# Fitting a minibinder to a mycobacterial DUF6545 domain

Let's begin with an aspartate. It sits on a helix of our target, the DUF6545 domain-containing protein from Mycobacterium riyadhense, with a valine and a leucine about a turn away on either side. Our 74-residue minibinder faces this mix of charge and grease with its second and third helices. Nobody has measured binding here: every structure and effect comes from a computational prediction.

Target sequence: MRKLLGALGLDPISRSWCKLQPLRQAMRTVVPEGVFGFDDDEPGRRKSELQLHHTVVEIRDAILRLRPYSREIPQHELSRFLDEPNAIPACEHAAATATLRLAHAARAKVTGATPTALAPNSAQIVASRAATLTQEAAELAALAKWWPAAYAAAESILESAIHTQANSTI

Starting binder: SSEELLKLVEKIKESIDDEVVAFRKAKILWKKAEKRGVSPKILDLIFQLLIAVFQEDKEAVKRKIEEIEEEIRR

Structure prediction before any mutation:
Amino acid sequence: MRKLLGALGLDPISRSWCKLQPLRQAMRTVVPEGVFGFDDDEPGRRKSELQLHHTVVEIRDAILRLRPYSREIPQHELSRFLDEPNAIPACEHAAATATLRLAHAARAKVTGATPTALAPNSAQIVASRAATLTQEAAELAALAKWWPAAYAAAESILESAIHTQANSTI
Amino acid sequence: SSEELLKLVEKIKESIDDEVVAFRKAKILWKKAEKRGVSPKILDLIFQLLIAVFQEDKEAVKRKIEEIEEEIRR
């Protein structure tokens, strides 16, 4: 059974690889300088552990490079993202929150925001608690699930911030 | 050669306080180690080094650097 599933690309490594590809492609779009530089998009259903390593490292590199674009998200915007149209399950709120913060930084970068100097020991946008490839892949797959909703919400959040800033008085 | 990989490891050590630079150098180390066909154990150690750099765990970074150096020299 396990060898048959591997031949069809249904083994755990190949499944993890597939789950991460939407996020990997999104990261390549917003942080092209973080592309790992291996030519490992070979055709084929079965993916190697090394190909999964490359994907994980590429996503983490992009997250690291987005850190200077991190901005505070107003609490009411975060609450709205978690509760209204997405109805995100409570057990996924941490991953969805991290995804929204990442998408918010990505939107800021794409729109030309000035990167901010990082304070020493400032928190990562997306913490890593994994000790293994499998654990890292699972952490990132949880983010990948919410990326489309988060990226859309981040656009609205930045538009609202611009309007608030423009209405400020001297 | 093993000496080239060890030189890259030393450069990563020198960059431990700049996580972006250290991560980029560790990626270069991994790419060169992969092309040289080093053991799977060495590749796994380099992946763990990349994770430690991202996690900003400087003690783990130092520990993985030592483990990589020991394994390369074996």
């Amino acid at each position: 059974m396990r060898k048959l599933l591997g031949a069809l690309g249904l083994d755990p490594i190949s499944r993890s690889w597939c789950k991460l590809q939407p996020l990997r492609q999104a990261m390549r779009t917003v942080v092209p300088e973080g592309v790992f530089g291996f030519d490992d998009d070979e055709p084929g259903r079965r993916k190697s552990e090394l190909q999964l390593h490359h994907t994980v490292v590429e996503i983490r590199d992009a997250i690291l490079r987005l850190r200077p674009y991190s901005r505070e998200i107003p609490q009411h915007e975060l609450s709205r993202f978690l509760d209204e149209p997405n109805a995100i399950p409570a057990c996924e709120h941490a991953a969805a929150t991290a995804t929204l913060r990442l998408a918010h930084a990505a939107r800021a970068k794409v729109t030309g925001a000035t990167p901010t100097a990082l304070a020493p020991n400032s928190a990562q946008i997306v913490a890593s608690r994994a000790a293994t490839l499998t654990q890292e892949a699972a952490e990132l797959a949880a983010l990948a699930k919410w990326w489309p909703a988060a990226y859309a919400a981040a656009e609205s959040i930045l538009e609202s911030a611009i309007h608030t800033q423009a209405n400020s008085t001297i | 050669s093993s000496e080239e990989l060890l030189k890259l490891v030393e450069k990563i050590k020198e960059s431990i306080d700049d996580e972006v630079v250290a991560f980029r150098k560790a990626k270069i180390l991994w790419k060169k180690a992969e092309k040289r066909g080093v053991s799977p154990k060495i590749l796994d150690l380099i992946f763990q080094l990349l994770i430690a750099v991202f996690q900003e765990d400087k003690e783990a970074v130092k520990r993985k650097i030592e483990e990589i150096e020991e394994e390369i020299r074996r």

That aspartate is the target's Asp61, between Val57 and Leu64. The site also takes in loops around Phe36 and from Gln124 to Ala130. Each round mutates the binder and compares the result with the baseline, our best design up to that point.

## Round 1: Q55T

The binder's Gln55, on helix 3, hydrogen-bonds to the target's Ser128 and to the backbone at Ser128 and Ala130. We shorten it to threonine. Predicted binding is sharply reduced, and the model cannot place the binder reliably. Threonine is polar too, but probably too short to reach that loop.

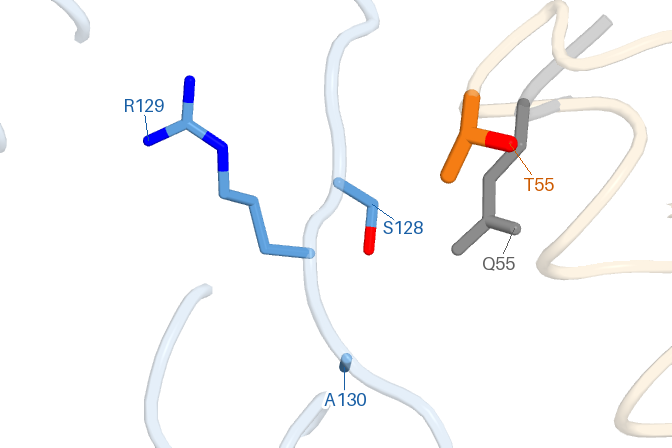
Q55T beside the target's Ser128, Arg129 and Ala130, with the old side chain gray, the new one orange and target residues blue. Only one of the repeated predictions is pictured each time, with dashes for its possible hydrogen bonds; the text goes by what most predictions agree on, which may be fewer bonds.

## Round 2: I51F

One turn back, the binder's Ile51 rests against the target's Glu136. The calculation disfavors phenylalanine here. The ring keeps Glu136 and reaches the target's Thr132, but the binder's Phe47 loses the target's Val56. The extra bulk may dislodge a neighbor from a good hydrophobic contact.

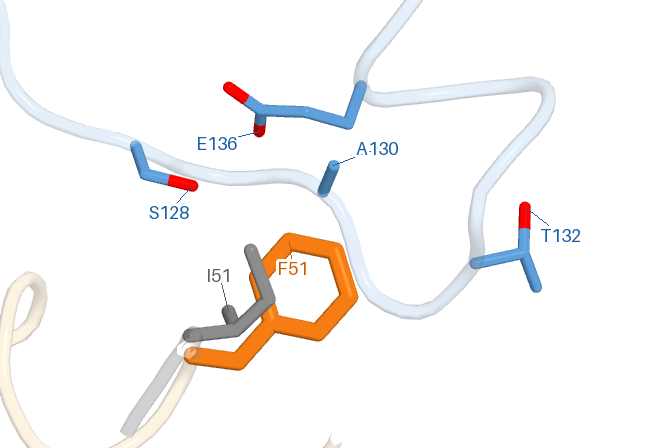
I51F with the target's Ser128, Ala130, Thr132 and Glu136.

## Round 3: F47V

Now take that neighbor. Phe47 lies against the target's His53, Val56, Val57 and Leu133, and we swap it for valine. The predicted loss is large, with no dependable binding arrangement. Presumably a small branched side chain cannot span the patch that the ring covers.

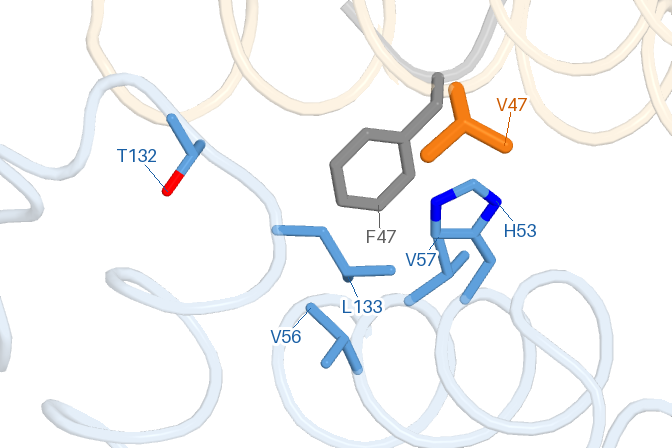
F47V with the target's His53, Val56, Val57, Thr132 and Leu133.

## Round 4: E19Q

On binder helix 2, Glu19 touches the target's Leu64 and forms a salt bridge with Arg67. Glutamine keeps the shape and drops the charge. Predicted binding is greatly improved.

Gln19 still touches Leu64 and now hydrogen-bonds to both Arg67 and Gln124 of the target, while the binder's Phe47 picks up the target's Glu136. Why might giving up a salt bridge pay? An amide can donate as well as accept hydrogen bonds, and it likely costs less to strip of water beside a leucine. E19Q joins the baseline.

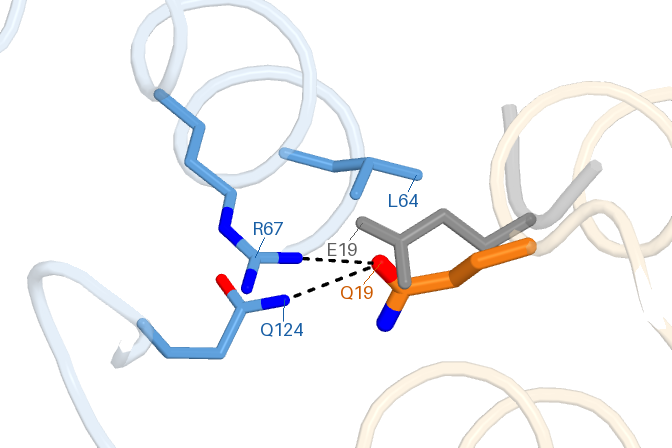
E19Q with the target's Leu64, Arg67 and Gln124.

## Round 5: F23R and K27I

The binder's Phe23 covers the target's Val57, Arg60, Asp61 and Leu64. Its neighbor Lys27 lies along the target's Phe36 and Val57 and pairs with Asp61, though it also comes near the positive Arg65. We make them arginine and isoleucine.

The pair is predicted to destabilize the complex severely, and no trustworthy pose emerges. We have put a charge on a largely greasy patch and removed a salt bridge, so either mutation could be responsible.

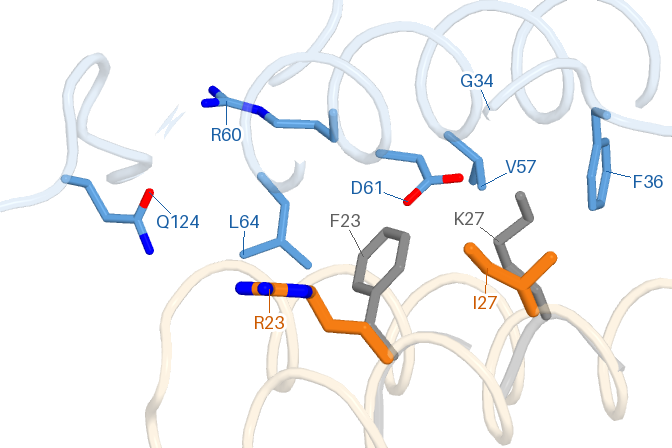
F23R and K27I, overlaid on the earlier design's pose, with the target's Phe36, Val57, Arg60, Asp61 and Leu64.

## Round 6: K27S

This time Lys27 changes alone, with serine replacing the long chain that meets the target's Phe36, Val57 and Asp61. The result is a large predicted loss.

Ser27 keeps only Phe36. Helix 3 shifts its contacts too: the binder's Phe47 and Leu50 leave the target's Val57, while Phe47 and Ile51 pick up target residues from Ala130 to Thr132. Lysine seems to do two jobs, covering hydrophobic surface with its stem and pairing with Asp61 at its tip.

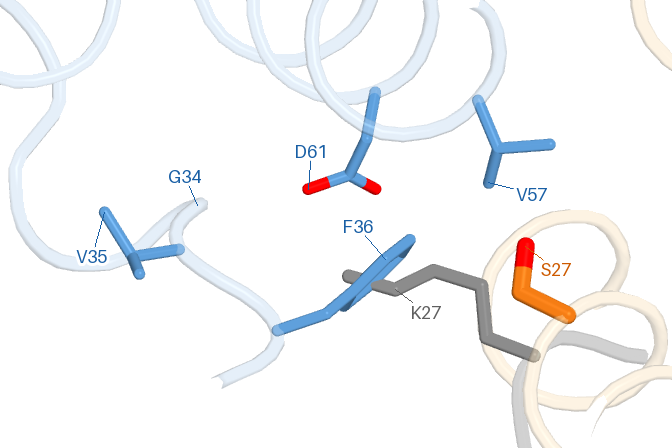
K27S with the target's Gly34, Val35, Phe36, Val57 and Asp61.

## Round 7: L50A

The binder's Leu50 touches the target's Val57, and we trim it to alanine. Predicted binding is essentially unchanged. Ala50 makes no lasting contact, and the binder's Phe54 and Glu56 lose the target's Gln124 and Arg67, respectively. Leucine may be dispensable because other side chains also cover Val57. With no gain, the baseline stays.

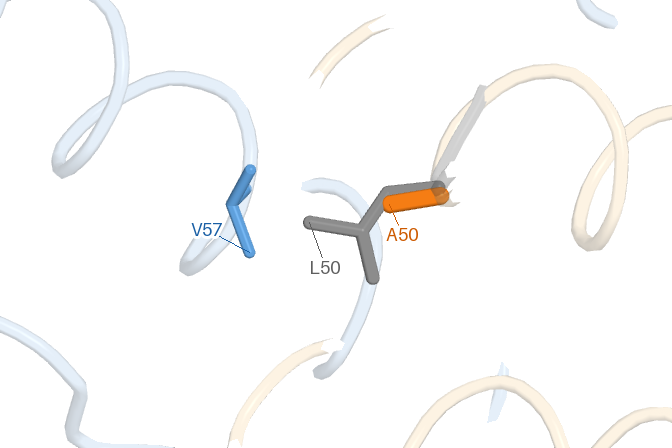
L50A with the target's Val57.

## Round 8: F23K

We return to Phe23, spread across the target's helix from Val57 to Leu64, and substitute lysine. This is strongly disfavored by the calculation, which settles on no reliable pose. Although the target's Asp61 is close, a flexible, charged chain probably cannot replace a broad ring over valine and leucine.

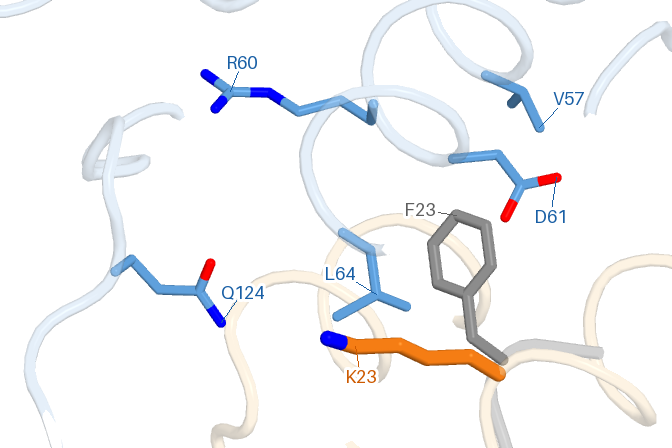
F23K, overlaid on the earlier design's pose, with the target's Val57, Arg60, Asp61, Leu64 and Gln124.

## Round 9: V20F and F47L

The binder's Val20, touching the target's Leu64, becomes phenylalanine. Phe47, touching the target's His53, Val56, Val57, Leu133 and Glu136, becomes leucine. Together they reduce predicted binding steeply.

Phe20 finds nothing beyond Leu64, Leu47 retains only His53, and the binder's Ile51 loses Glu136. The shrunken footprint at 47 echoes the valine result, but we cannot separate the two mutations.

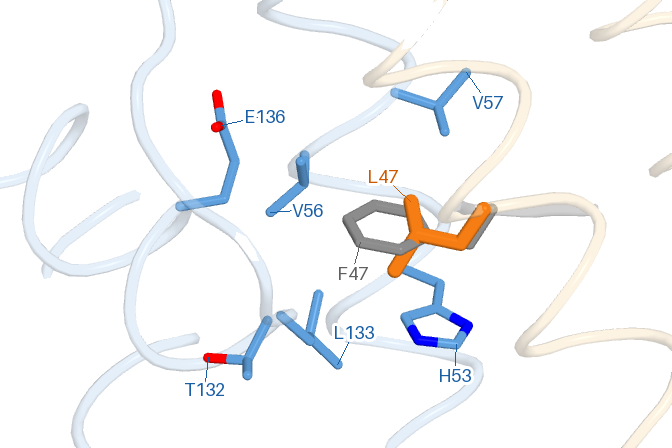
F47L with the target's His53, Val56, Val57, Thr132, Leu133 and Glu136.

## Round 10: K27N

Next, asparagine replaces Lys27, the partner of the target's Asp61, Phe36 and Val57. It is predicted to destabilize the complex greatly. Like serine, it keeps only Phe36, and the binder's Val20, Lys31 and Phe47 also lose contacts. Polarity alone appears insufficient, although these variants cannot tell us whether length or charge matters more.

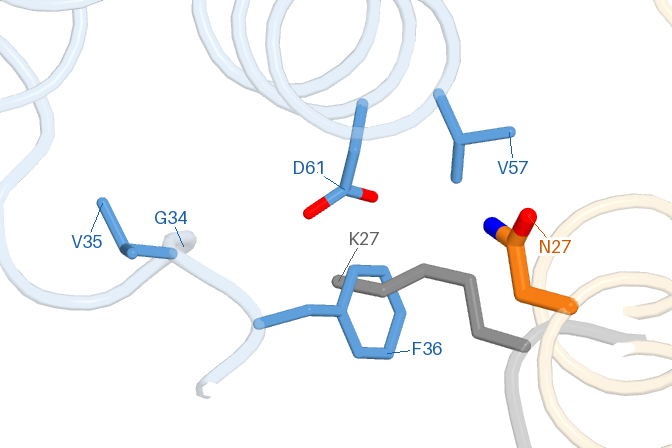
K27N with the target's Gly34, Val35, Phe36, Val57 and Asp61.

## Round 11: F54Y

The binder's Phe54 nestles among the target's Arg60, Ile63, Leu64, Gln124 and Ser128. Tyrosine adds a hydroxyl, and we get a clear predicted gain.

Tyr54 keeps those contacts and hydrogen-bonds to the target's Arg60 and the backbone of Val126. The likely lesson is that a hydroxyl helps where the ring already fits and polar partners are within reach. We carry F54Y forward alongside E19Q.

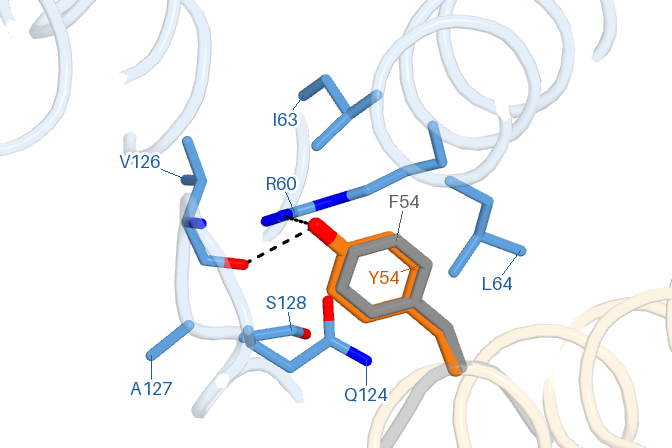
F54Y with the target's Arg60, Ile63, Leu64, Gln124, Val126 and Ser128.

## Round 12: Q55K

Next door, Gln55 hydrogen-bonds to the target's loop at Ser128 and Ala130. With lysine in its place, the calculation shows no real preference. Lys55 loses the bonds to Ser128 but still rests against it and bonds to the Ala130 backbone. Set beside threonine, this suggests that reach and a hydrogen-bond donor matter more than the amide itself. We keep glutamine.

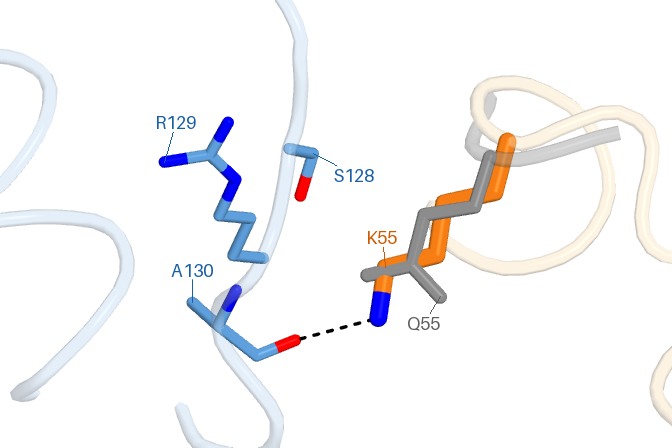
Q55K with the target's Ser128, Arg129 and Ala130.

## Round 13: R24E and W30Y

The binder's Arg24, which has no persistent target contact, becomes glutamate. Trp30, against the target's Phe36, Leu50, His53 and His54, becomes tyrosine. The combination is predicted to stabilize the complex.

Glu24 forms a salt bridge with the target's Arg65, despite sitting near the negative Asp61. Tyr30 keeps Phe36 and both histidines and adds a hydrogen bond to His53. It gives up the target's Leu50, which the binder's Leu43 now touches. Either new polar interaction could contribute, and neither mutation is tested alone. Both enter the baseline.

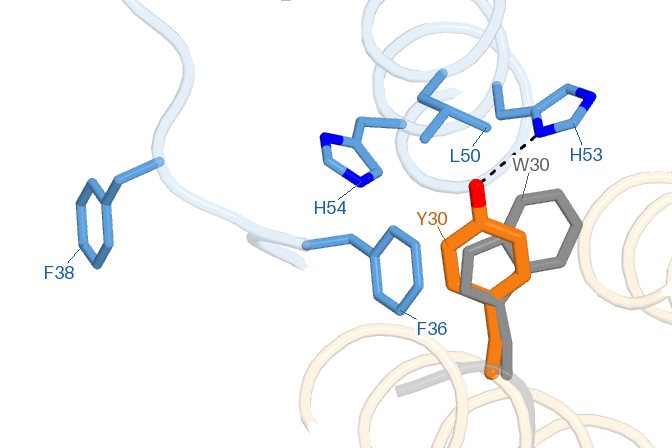
W30Y with the target's Phe36, Phe38, Leu50, His53 and His54.

## Round 14: F23N and Q55W

Asparagine replaces Phe23, which covers the target's Val57, Asp61 and Leu64. Tryptophan replaces Gln55, with its bonds to the target's Ser128 and Ala130. The predicted loss is severe.

Asn23 holds only Leu64. Trp55 lies against the target's Arg60, Ile125, Val126 and Ala127, without the former hydrogen bonds. Losing the ring at 23 fits what lysine showed us, but tryptophan may share the blame.

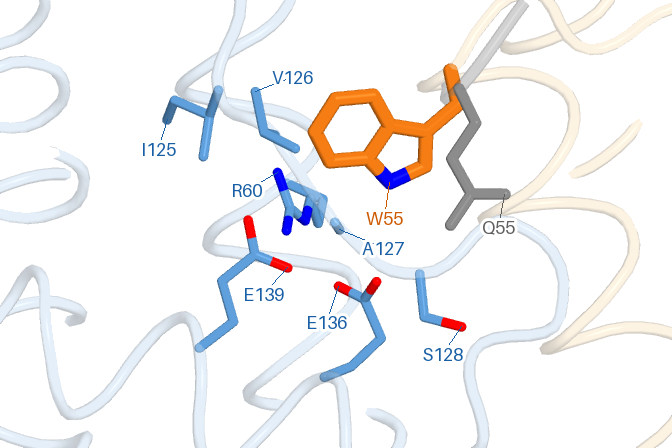
Q55W with the target's Arg60, Ile125, Val126, Ala127 and Ser128.

## Round 15: L43R

The binder's Leu43 touches the target's Leu50, and we try arginine. Predicted binding stays about level. Arg43 only grazes the target's Leu50 and His53, and the binder's Asp44 loses its hydrogen bond to His53. Meanwhile the binder's Tyr30 and Glu34 regain the target's Leu50, which may compensate. The baseline keeps leucine.

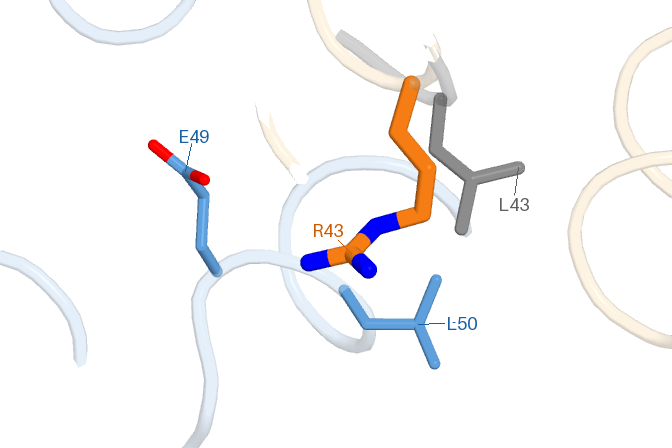
L43R with the target's Glu49 and Leu50.

## What this target wants

Our best design carries E19Q, R24E, W30Y and F54Y. Its predicted binding is much improved over the start, and the model is confident about its interface.

Final binder: SSEELLKLVEKIKESIDDQVVAFEKAKILYKKAEKRGVSPKILDLIFQLLIAVYQEDKEAVKRKIEEIEEEIRR

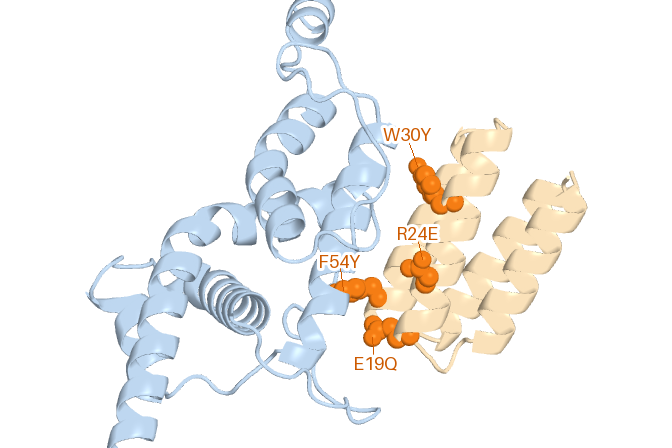
The final complex, with the target pale blue, the binder pale orange and the side chains that differ from the start as orange spheres.

The predictions favor a core of phenylalanines at binder positions 23 and 47, covering the target's hydrophobic surface at Val56, Val57, Leu64 and Leu133. Between the rings and the target's Phe36, they favor lysine at 27, reaching our opening aspartate, Asp61.

Around that core, they favor well-placed polar groups: glutamine at binder position 19 for the target's Arg67 and Gln124, tyrosine at 54 for the Val126 backbone, and a long hydrogen-bond donor at 55 for the Ser128 loop. Glutamate at 24 and tyrosine at 30 are supported as a pair. Binder positions 43 and 50 each tolerate the substitution tried.

The calculations argue against a positive charge in place of the ring at 23, a smaller side chain at 47, short polar residues at 27 or 55, and a bulky ring at 51.